The starting design is a nanobody modelled against a putative conserved DUF497 family protein from Pseudomonadota. It sits across the target's strands and adjoining loops, using all three CDRs and part of its framework. The structures and outcomes here are computed predictions, judged at the interface, and none has been measured.

Target: MVAPTLRKLLAAFTFCMHNKLMNIDFDPAKDAANREKHGVALSEAENMEWDTLWAFPDERKHYGEERMVGFAYIGLRLYCVVYTDRADARRVISLRKANTREMKRYAEA

Starting nanobody: EVQLVESGGGLVQAGGSLRLSCVASGIISSNTQMAWYRQPPGNERDWVATINRRITLYADSVKGRFTVSRDNAKNTLYLQMNSLEPEDTATYYCWDNLRRIWGQGTLVTVSS

The two are predicted to dock like this:
Amino acid sequence: MVAPTLRKLLAAFTFCMHNKLMNIDFDPAKDAANREKHGVALSEAENMEWDTLWAFPDERKHYGEERMVGFAYIGLRLYCVVYTDRADARRVISLRKANTREMKRYAEA
Amino acid sequence: EVQLVESGGGLVQAGGSLRLSCVASGIISSNTQMAWYRQPPGNERDWVATINRRITLYADSVKGRFTVSRDNAKNTLYLQMNSLEPEDTATYYCWDNLRRIWGQGTLVTVSS
Repeated sequence: MVAPTLRKLLAAFTFCMHNKLMNIDFDPAKDAANREKHGVALSEAENMEWDTLWAFPDERKHYGEERMVGFAYIGLRLYCVVYTDRADARRVISLRKANTREMKRYAEA
Repeated sequence: EVQLVESGGGLVQAGGSLRLSCVASGIISSNTQMAWYRQPPGNERDWVATINRRITLYADSVKGRFTVSRDNAKNTLYLQMNSLEPEDTATYYCWDNLRRIWGQGTLVTVSS
């Protein structure tokens, strides 16, 4: 059981030597709402392939903080994530599986 | 550790052109989303343009006048600004969406 932990630590160490690790947080109340609405825990965003994220500003709402809508894989499935970037963390607000139209657009990007 | 350094800003008359550069000190993947933002004097930072592997997106206020591009061999992001207007006056910043880092900014002043 040590080998999977060591590999995870080595991956984090290598990333830290070249880049700052992506730090994810979320509001527990938003997590509960997301699990109820979408069947997805916000913590799943920790496994997201952030290096291939396709994201753009969410212009539908004005909150004083810029919200982003993005698409990236978690495992073999494309997800839609809503987030905002703060100094020390990327705050995940919602997370759901992408629909067919979104998957097609992502593949063409 | 990646750092972003913008350059190419300056004073230009309305109708003129400038090309901004953002040089990264480390390796930037061609898949990593990069963006340009600008902060007009006394105002909040506004999105200008985004580039990833295959597409570019632009704010309505700059479409047709600005072009974002990158040279991955040089780890450099570009913003070509044409038909500049006084309202384009701002400090321009590049943004690396994966690493969540800003450059230091480069000032563009467009005089009438």

Numbering runs sequentially along each chain, with no antibody scheme. In CDR3, Asn97 hydrogen bonds to target Tyr83 and Arg90, Leu98 rests against target Trp50 and Asp51, and Arg100 forms a salt bridge with target Asp85. Gln33 in CDR1 bonds to the backbone of target Ala55, while CDR2 meets target Trp54, Phe56 and Ala109. From the framework, Tyr37 bonds to target Glu66 and Trp47 covers target Pro57. Each round alters the working design, meaning the best nanobody so far.

Round 1 changes Arg99 to Tyr in CDR3, and predicted affinity drops sharply. The arginine has no consistent target contact, yet the variant cannot be placed reliably. Direct contacts don't explain this loss, and Arg99 stays.

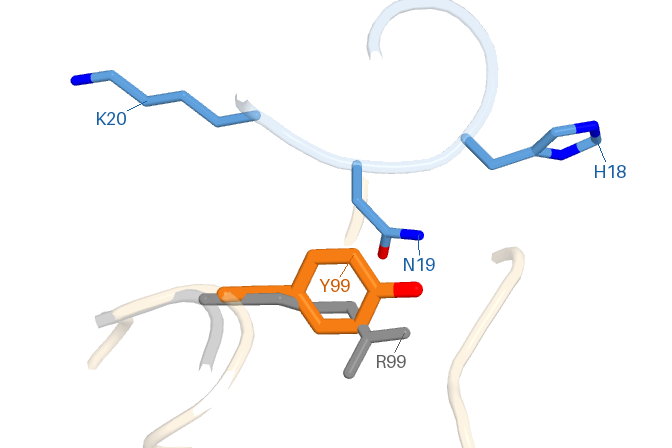
Arg99 to Tyr is overlaid on the earlier pose near target His18, Asn19 and Lys20, with the old side chain gray, the new one orange and the target blue. Only one of the repeated predictions is pictured each time, with dashes for its possible hydrogen bonds; the text counts only contacts that most of the models share.

Round 2 takes Thr32 to Phe in CDR1, after which the nanobody is expected to bind much less tightly. Threonine only grazes target Asp51, and phenylalanine leaves no dependable binding arrangement. There may be too little room here for a ring.

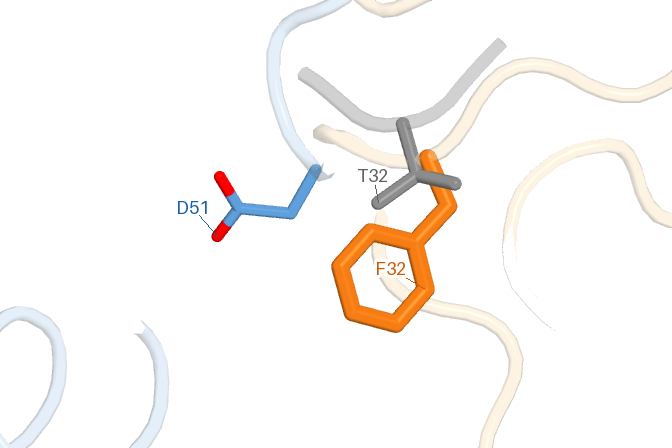
Thr32 to Phe is shown beside target Asp51.

Round 3 combines Arg54 to Lys in CDR2 with Arg100 to Glu, and binding should weaken greatly. Arg54 originally touches target Ala109, while Arg100 pairs with target Asp85 and bonds to the backbone of target Arg86 and Asp88. The variant's placement is uncertain. Putting a carboxylate opposite that aspartate is the likelier culprit, though the substitutions aren't separated.

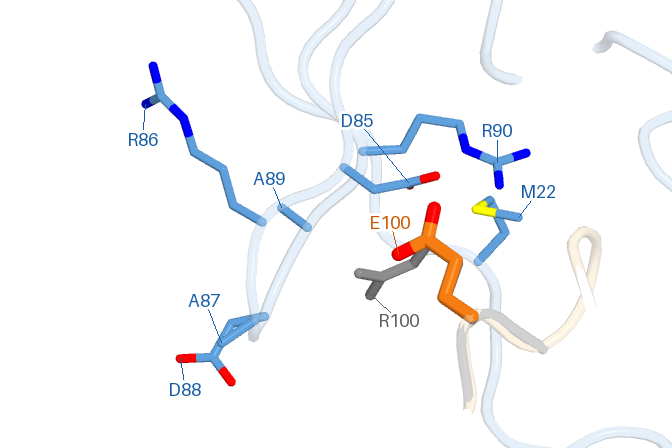
Arg100 to Glu is overlaid on the earlier pose near target Met22, Asp85 and Arg90.

The short version for round 4, Leu98 to Ile: likely much worse binding. Leucine's fit against target Trp50 and Asp51 gives way to an unreliable complex. Isoleucine is the same size but branches nearer the backbone, which may spoil the packing or the loop's shape.

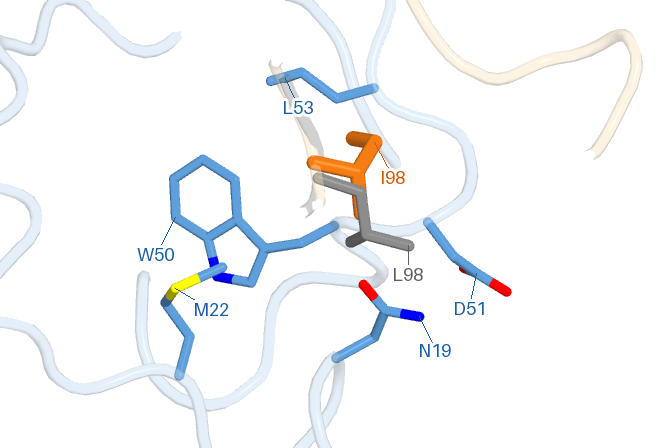
Leu98 to Ile is shown with target Met22, Trp50 and Asp51.

In round 5, Asn97 to His, modelled binding falls far behind the working design. Asparagine bonds to target Tyr83 and Arg90 through its side chain, and to that arginine through its backbone too. Histidine yields no convincing fit, perhaps because its ring cannot reproduce the amide's bonding geometry.

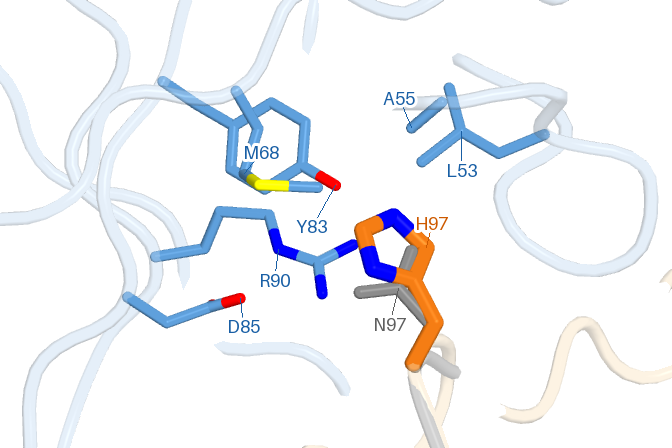
Asn97 to His is overlaid on the earlier pose near target Tyr83 and Arg90.

With Thr32 to Val in round 6, predicted affinity goes up. Valine brushes target Asp51 just as threonine does, but the neighbouring binder Asn31 gains contact with target Thr52. Exchanging a hydroxyl for a methyl preserves the small branched shape, unlike phenylalanine, and may settle CDR1 more favorably. Val32 joins the working design.

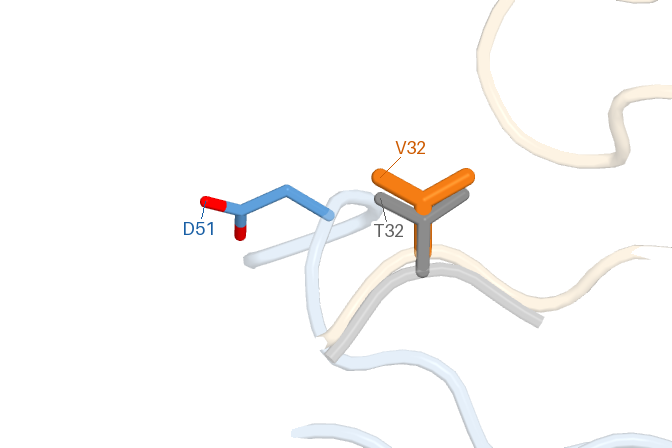
Thr32 to Val is shown beside target Asp51.

Following Arg100 to Ser in round 7, the nanobody is expected to bind far less tightly. Although the arginine now sits near the like charge of target Arg90, it still pairs with target Asp85 and bonds to the target backbone. Serine gives no trustworthy placement, plausibly because it has neither the reach nor the charge.

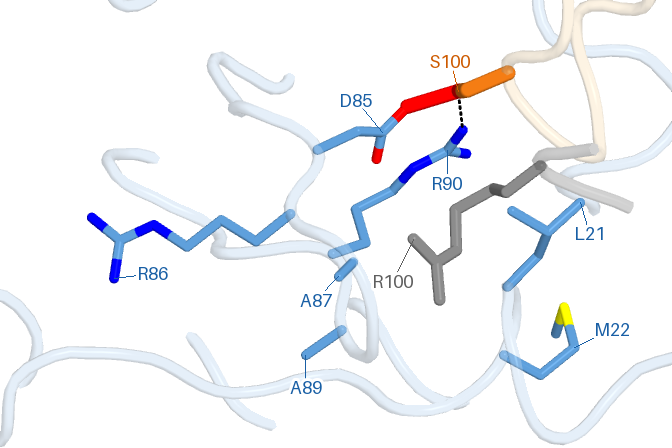
Arg100 to Ser is shown with target Asp85, Arg86, Ala89 and Arg90.

When round 8 changes Asn97 to Ala, binding should weaken severely. Alanine cannot make the side-chain hydrogen bonds to target Tyr83 and Arg90, and the complex becomes poorly defined. This suggests that the backbone bond alone is insufficient.

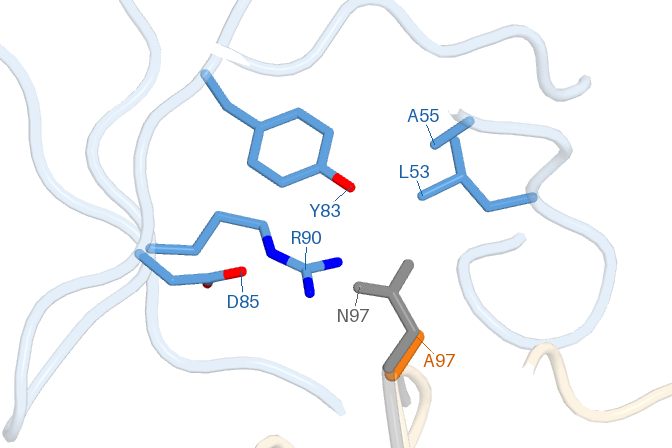
Asn97 to Ala is overlaid on the earlier pose near target Tyr83 and Arg90.

Round 9 is Asn97 to Tyr: likely far worse binding. The compact amide bonded to target Tyr83 and Arg90 becomes a long phenol, and no reliable fit emerges. With both smaller and larger replacements losing, this site appears to need asparagine's particular length and polarity.

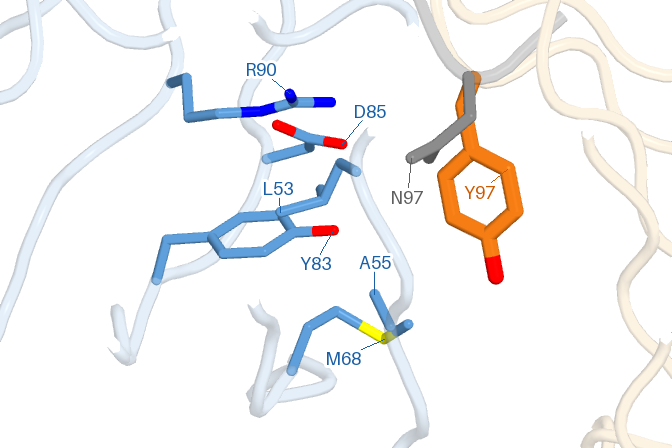
Asn97 to Tyr is shown with target Met68, Tyr83 and Arg90.

Round 10 returns Val32 to Thr and changes Arg54 to Val, and predicted binding trails the working design badly. Position 32 still skims target Asp51. Val54 keeps contact with target Ala109 but loses arginine's hydrogen bonds to the backbone of target Tyr106 and Ala109. Binder Arg100 gains a bond to the backbone of target Ala87, evidently without compensating. Both the lost bonds and the undoing of round 6 may contribute.

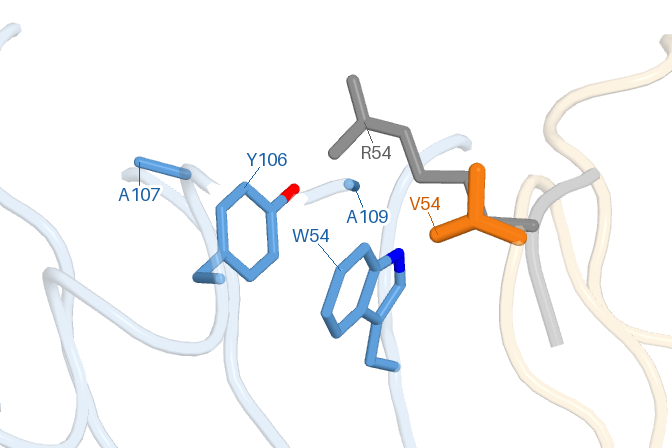
Arg54 to Val is shown with target Trp54, Tyr106 and Ala109.

Round 11 pairs Ile55 to Arg in CDR2 with Leu98 to Ile, and computed affinity falls steeply. Ile55 had rested on target Trp54, and Leu98 on target Trp50 and Asp51, but the variant has no clear position on the target. Since Ile98 is already damaging alone, this says little about Arg55.

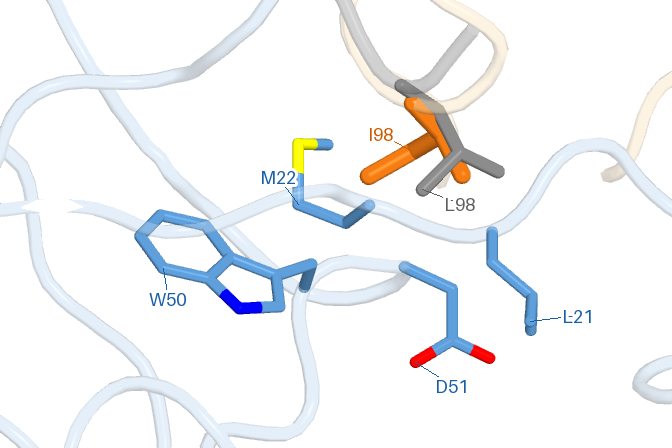
Leu98 to Ile is shown with target Leu21, Met22, Trp50 and Asp51.

Round 12 brings Met34 to Leu in CDR1 and Leu98 to Tyr, and the nanobody is expected to bind more tightly. Neither residue at 34 consistently touches the target. Tyr98 keeps leucine's partners, target Trp50 and Asp51, and its ring may suit the tryptophan better. Elsewhere, binder Ile55 gains contact with target Ala109, while binder Arg54 and Arg100 lose bonds to the backbone of target Ala109 and Ala89, respectively. Neither substitution can claim the gain alone, and both are carried forward.

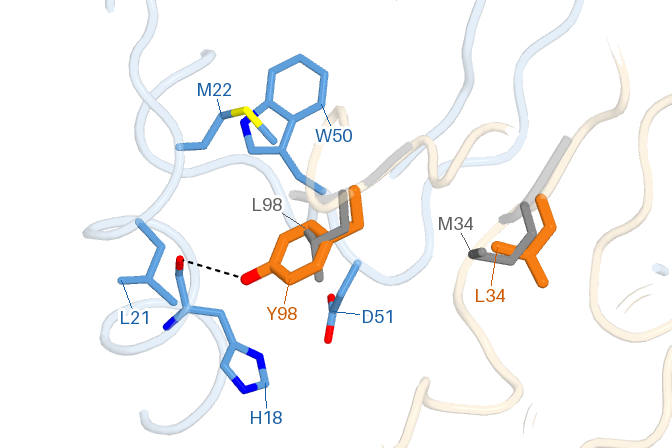
Leu98 to Tyr and Met34 to Leu are shown with target Met22, Trp50 and Asp51.

When round 13 applies Arg54 to Thr and Tyr98 to Asp, binding should become much weaker. Arg54 has no persistent contact at this stage, whereas Tyr98 lies against target Trp50 and Asp51. The variant cannot be positioned with confidence. Replacing the ring with a negative charge beside a target aspartate is a plausible cause, though Thr54 may share the blame.

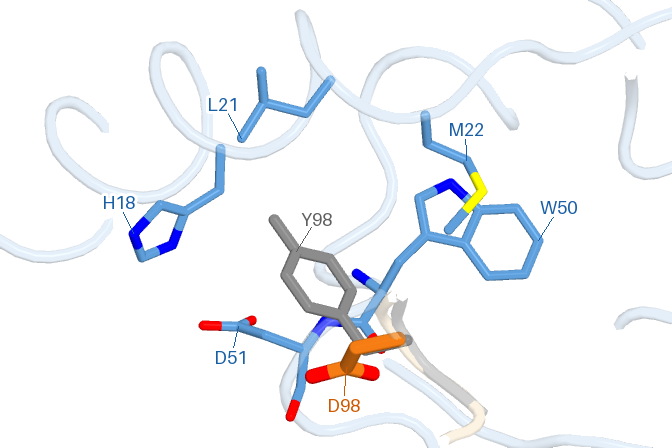
Tyr98 to Asp is overlaid on the earlier pose near target Trp50 and Asp51.

For round 14, Arg53 to Tyr and Ile55 to Gln in CDR2, the forecast is much worse binding. Position 53 trades a glancing contact with target Ala109 for equally faint ones with target Thr52, Trp54 and Tyr106. Gln55 stays on target Trp54 but loses target Ala109, whose backbone binder Arg54 bonds to again. A polar amide may cover the tryptophan poorly, but these modest changes don't fully explain the loss or assign it to either substitution.

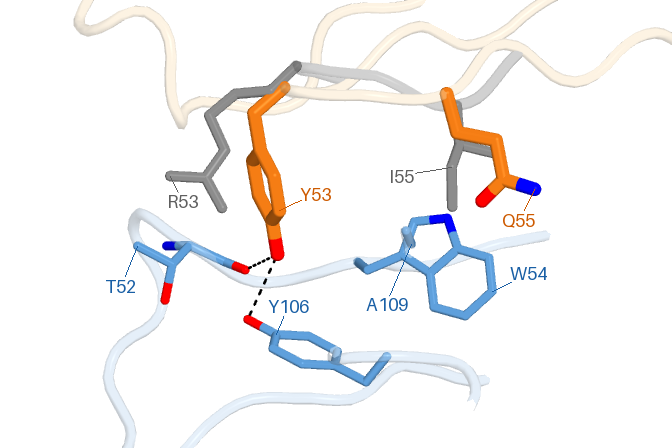
Arg53 to Tyr and Ile55 to Gln are shown with target Thr52, Trp54, Tyr106 and Ala109.

In round 15, Ile55 to Met, predicted binding resembles that of the working design. Methionine retains target Trp54 and gives up target Ala109, suggesting that nonpolar cover for the tryptophan matters more than reaching the alanine. The working design keeps Ile55.

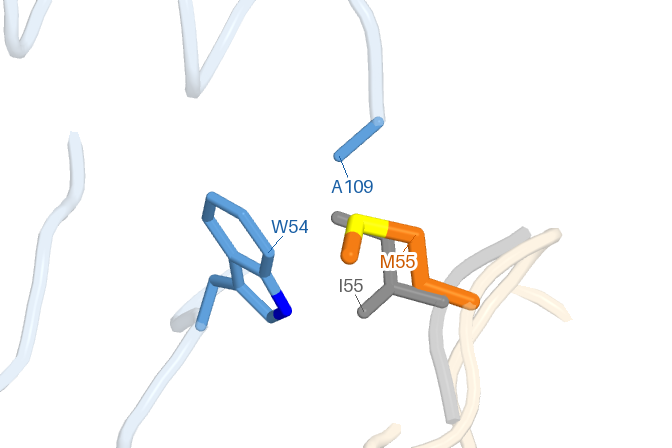
Ile55 to Met is shown with target Trp54 and Ala109.

Under Tyr98 to Phe in round 16, computed affinity holds about steady. Phenylalanine keeps the contacts with target Trp50 and Asp51 and adds target Met22. The hydroxyl therefore looks dispensable, but with no clear gain, Tyr98 stays.

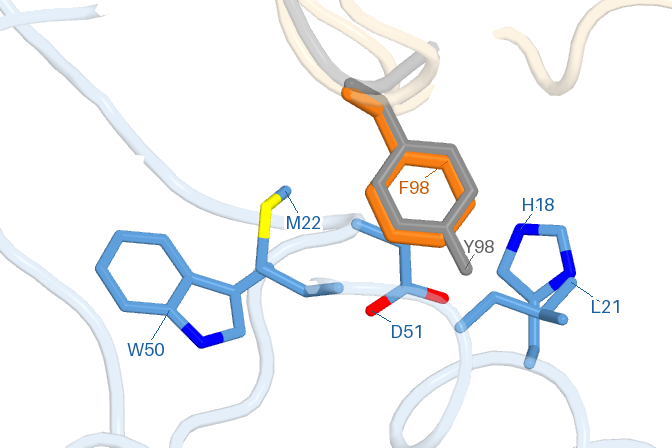
Tyr98 to Phe is shown with target Met22, Trp50 and Asp51.

Round 17 combines Thr50 to Ile and Ile55 to Met in CDR2, and the nanobody is predicted to bind more tightly. Threonine hardly reaches target Ala55, whereas Ile50 sits against the nonpolar ring of target Pro57. Met55 keeps target Trp54 and exchanges target Ala109 for Phe56. Binder Asp46 comes near the like charge of target Glu66, while binder Arg100 no longer crowds target Arg90. Since Met55 alone is neutral, Ile50 probably drives the gain, possibly with methionine's help. Both are kept.

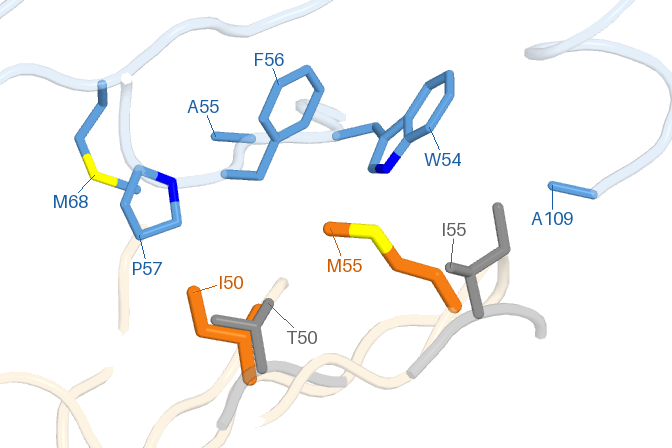
Thr50 to Ile and Ile55 to Met are shown with target Trp54, Ala55, Phe56 and Pro57.

The best design overall carries Thr32 to Val, Met34 to Leu, Thr50 to Ile, Ile55 to Met and Leu98 to Tyr. Its interface is confidently modelled, and it is predicted to bind far better than the start.

Final nanobody: EVQLVESGGGLVQAGGSLRLSCVASGIISSNVQLAWYRQPPGNERDWVAIINRRMTLYADSVKGRFTVSRDNAKNTLYLQMNSLEPEDTATYYCWDNYRRIWGQGTLVTVSS

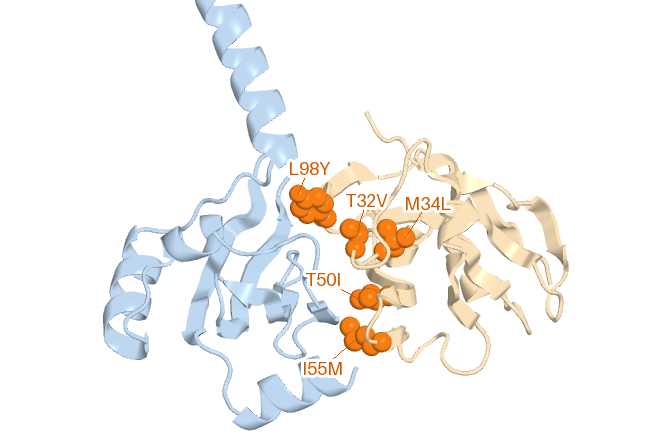
The final complex shows the target in pale blue and the binder in pale orange, with side chains that differ from the start as orange spheres.

Against this target, the predictions favor precise polar contacts in CDR3 with nonpolar packing alongside. They favor Asn97 for its bonds to target Tyr83 and Arg90, Arg100 for its salt bridge to target Asp85, and Tyr or Phe at 98 against target Trp50, modelled alongside Leu34. In CDR2, they favor Ile50 on target Pro57, a hydrophobic residue at 55 on target Trp54, and retaining Arg54, which ends up bonded to target Tyr106 but is never changed alone. Small, nonpolar valine suits position 32. Binder Gln33, Tyr37 and Trp47 make the same contacts at the start and finish, although their alternatives are untested.

The predictions argue against replacing Asn97, removing the positive charge at 100, or introducing Phe32, Ile98 or Tyr99. They also disfavor aspartate at 98 and polar residues at 55, with less certainty because those appear only in paired substitutions.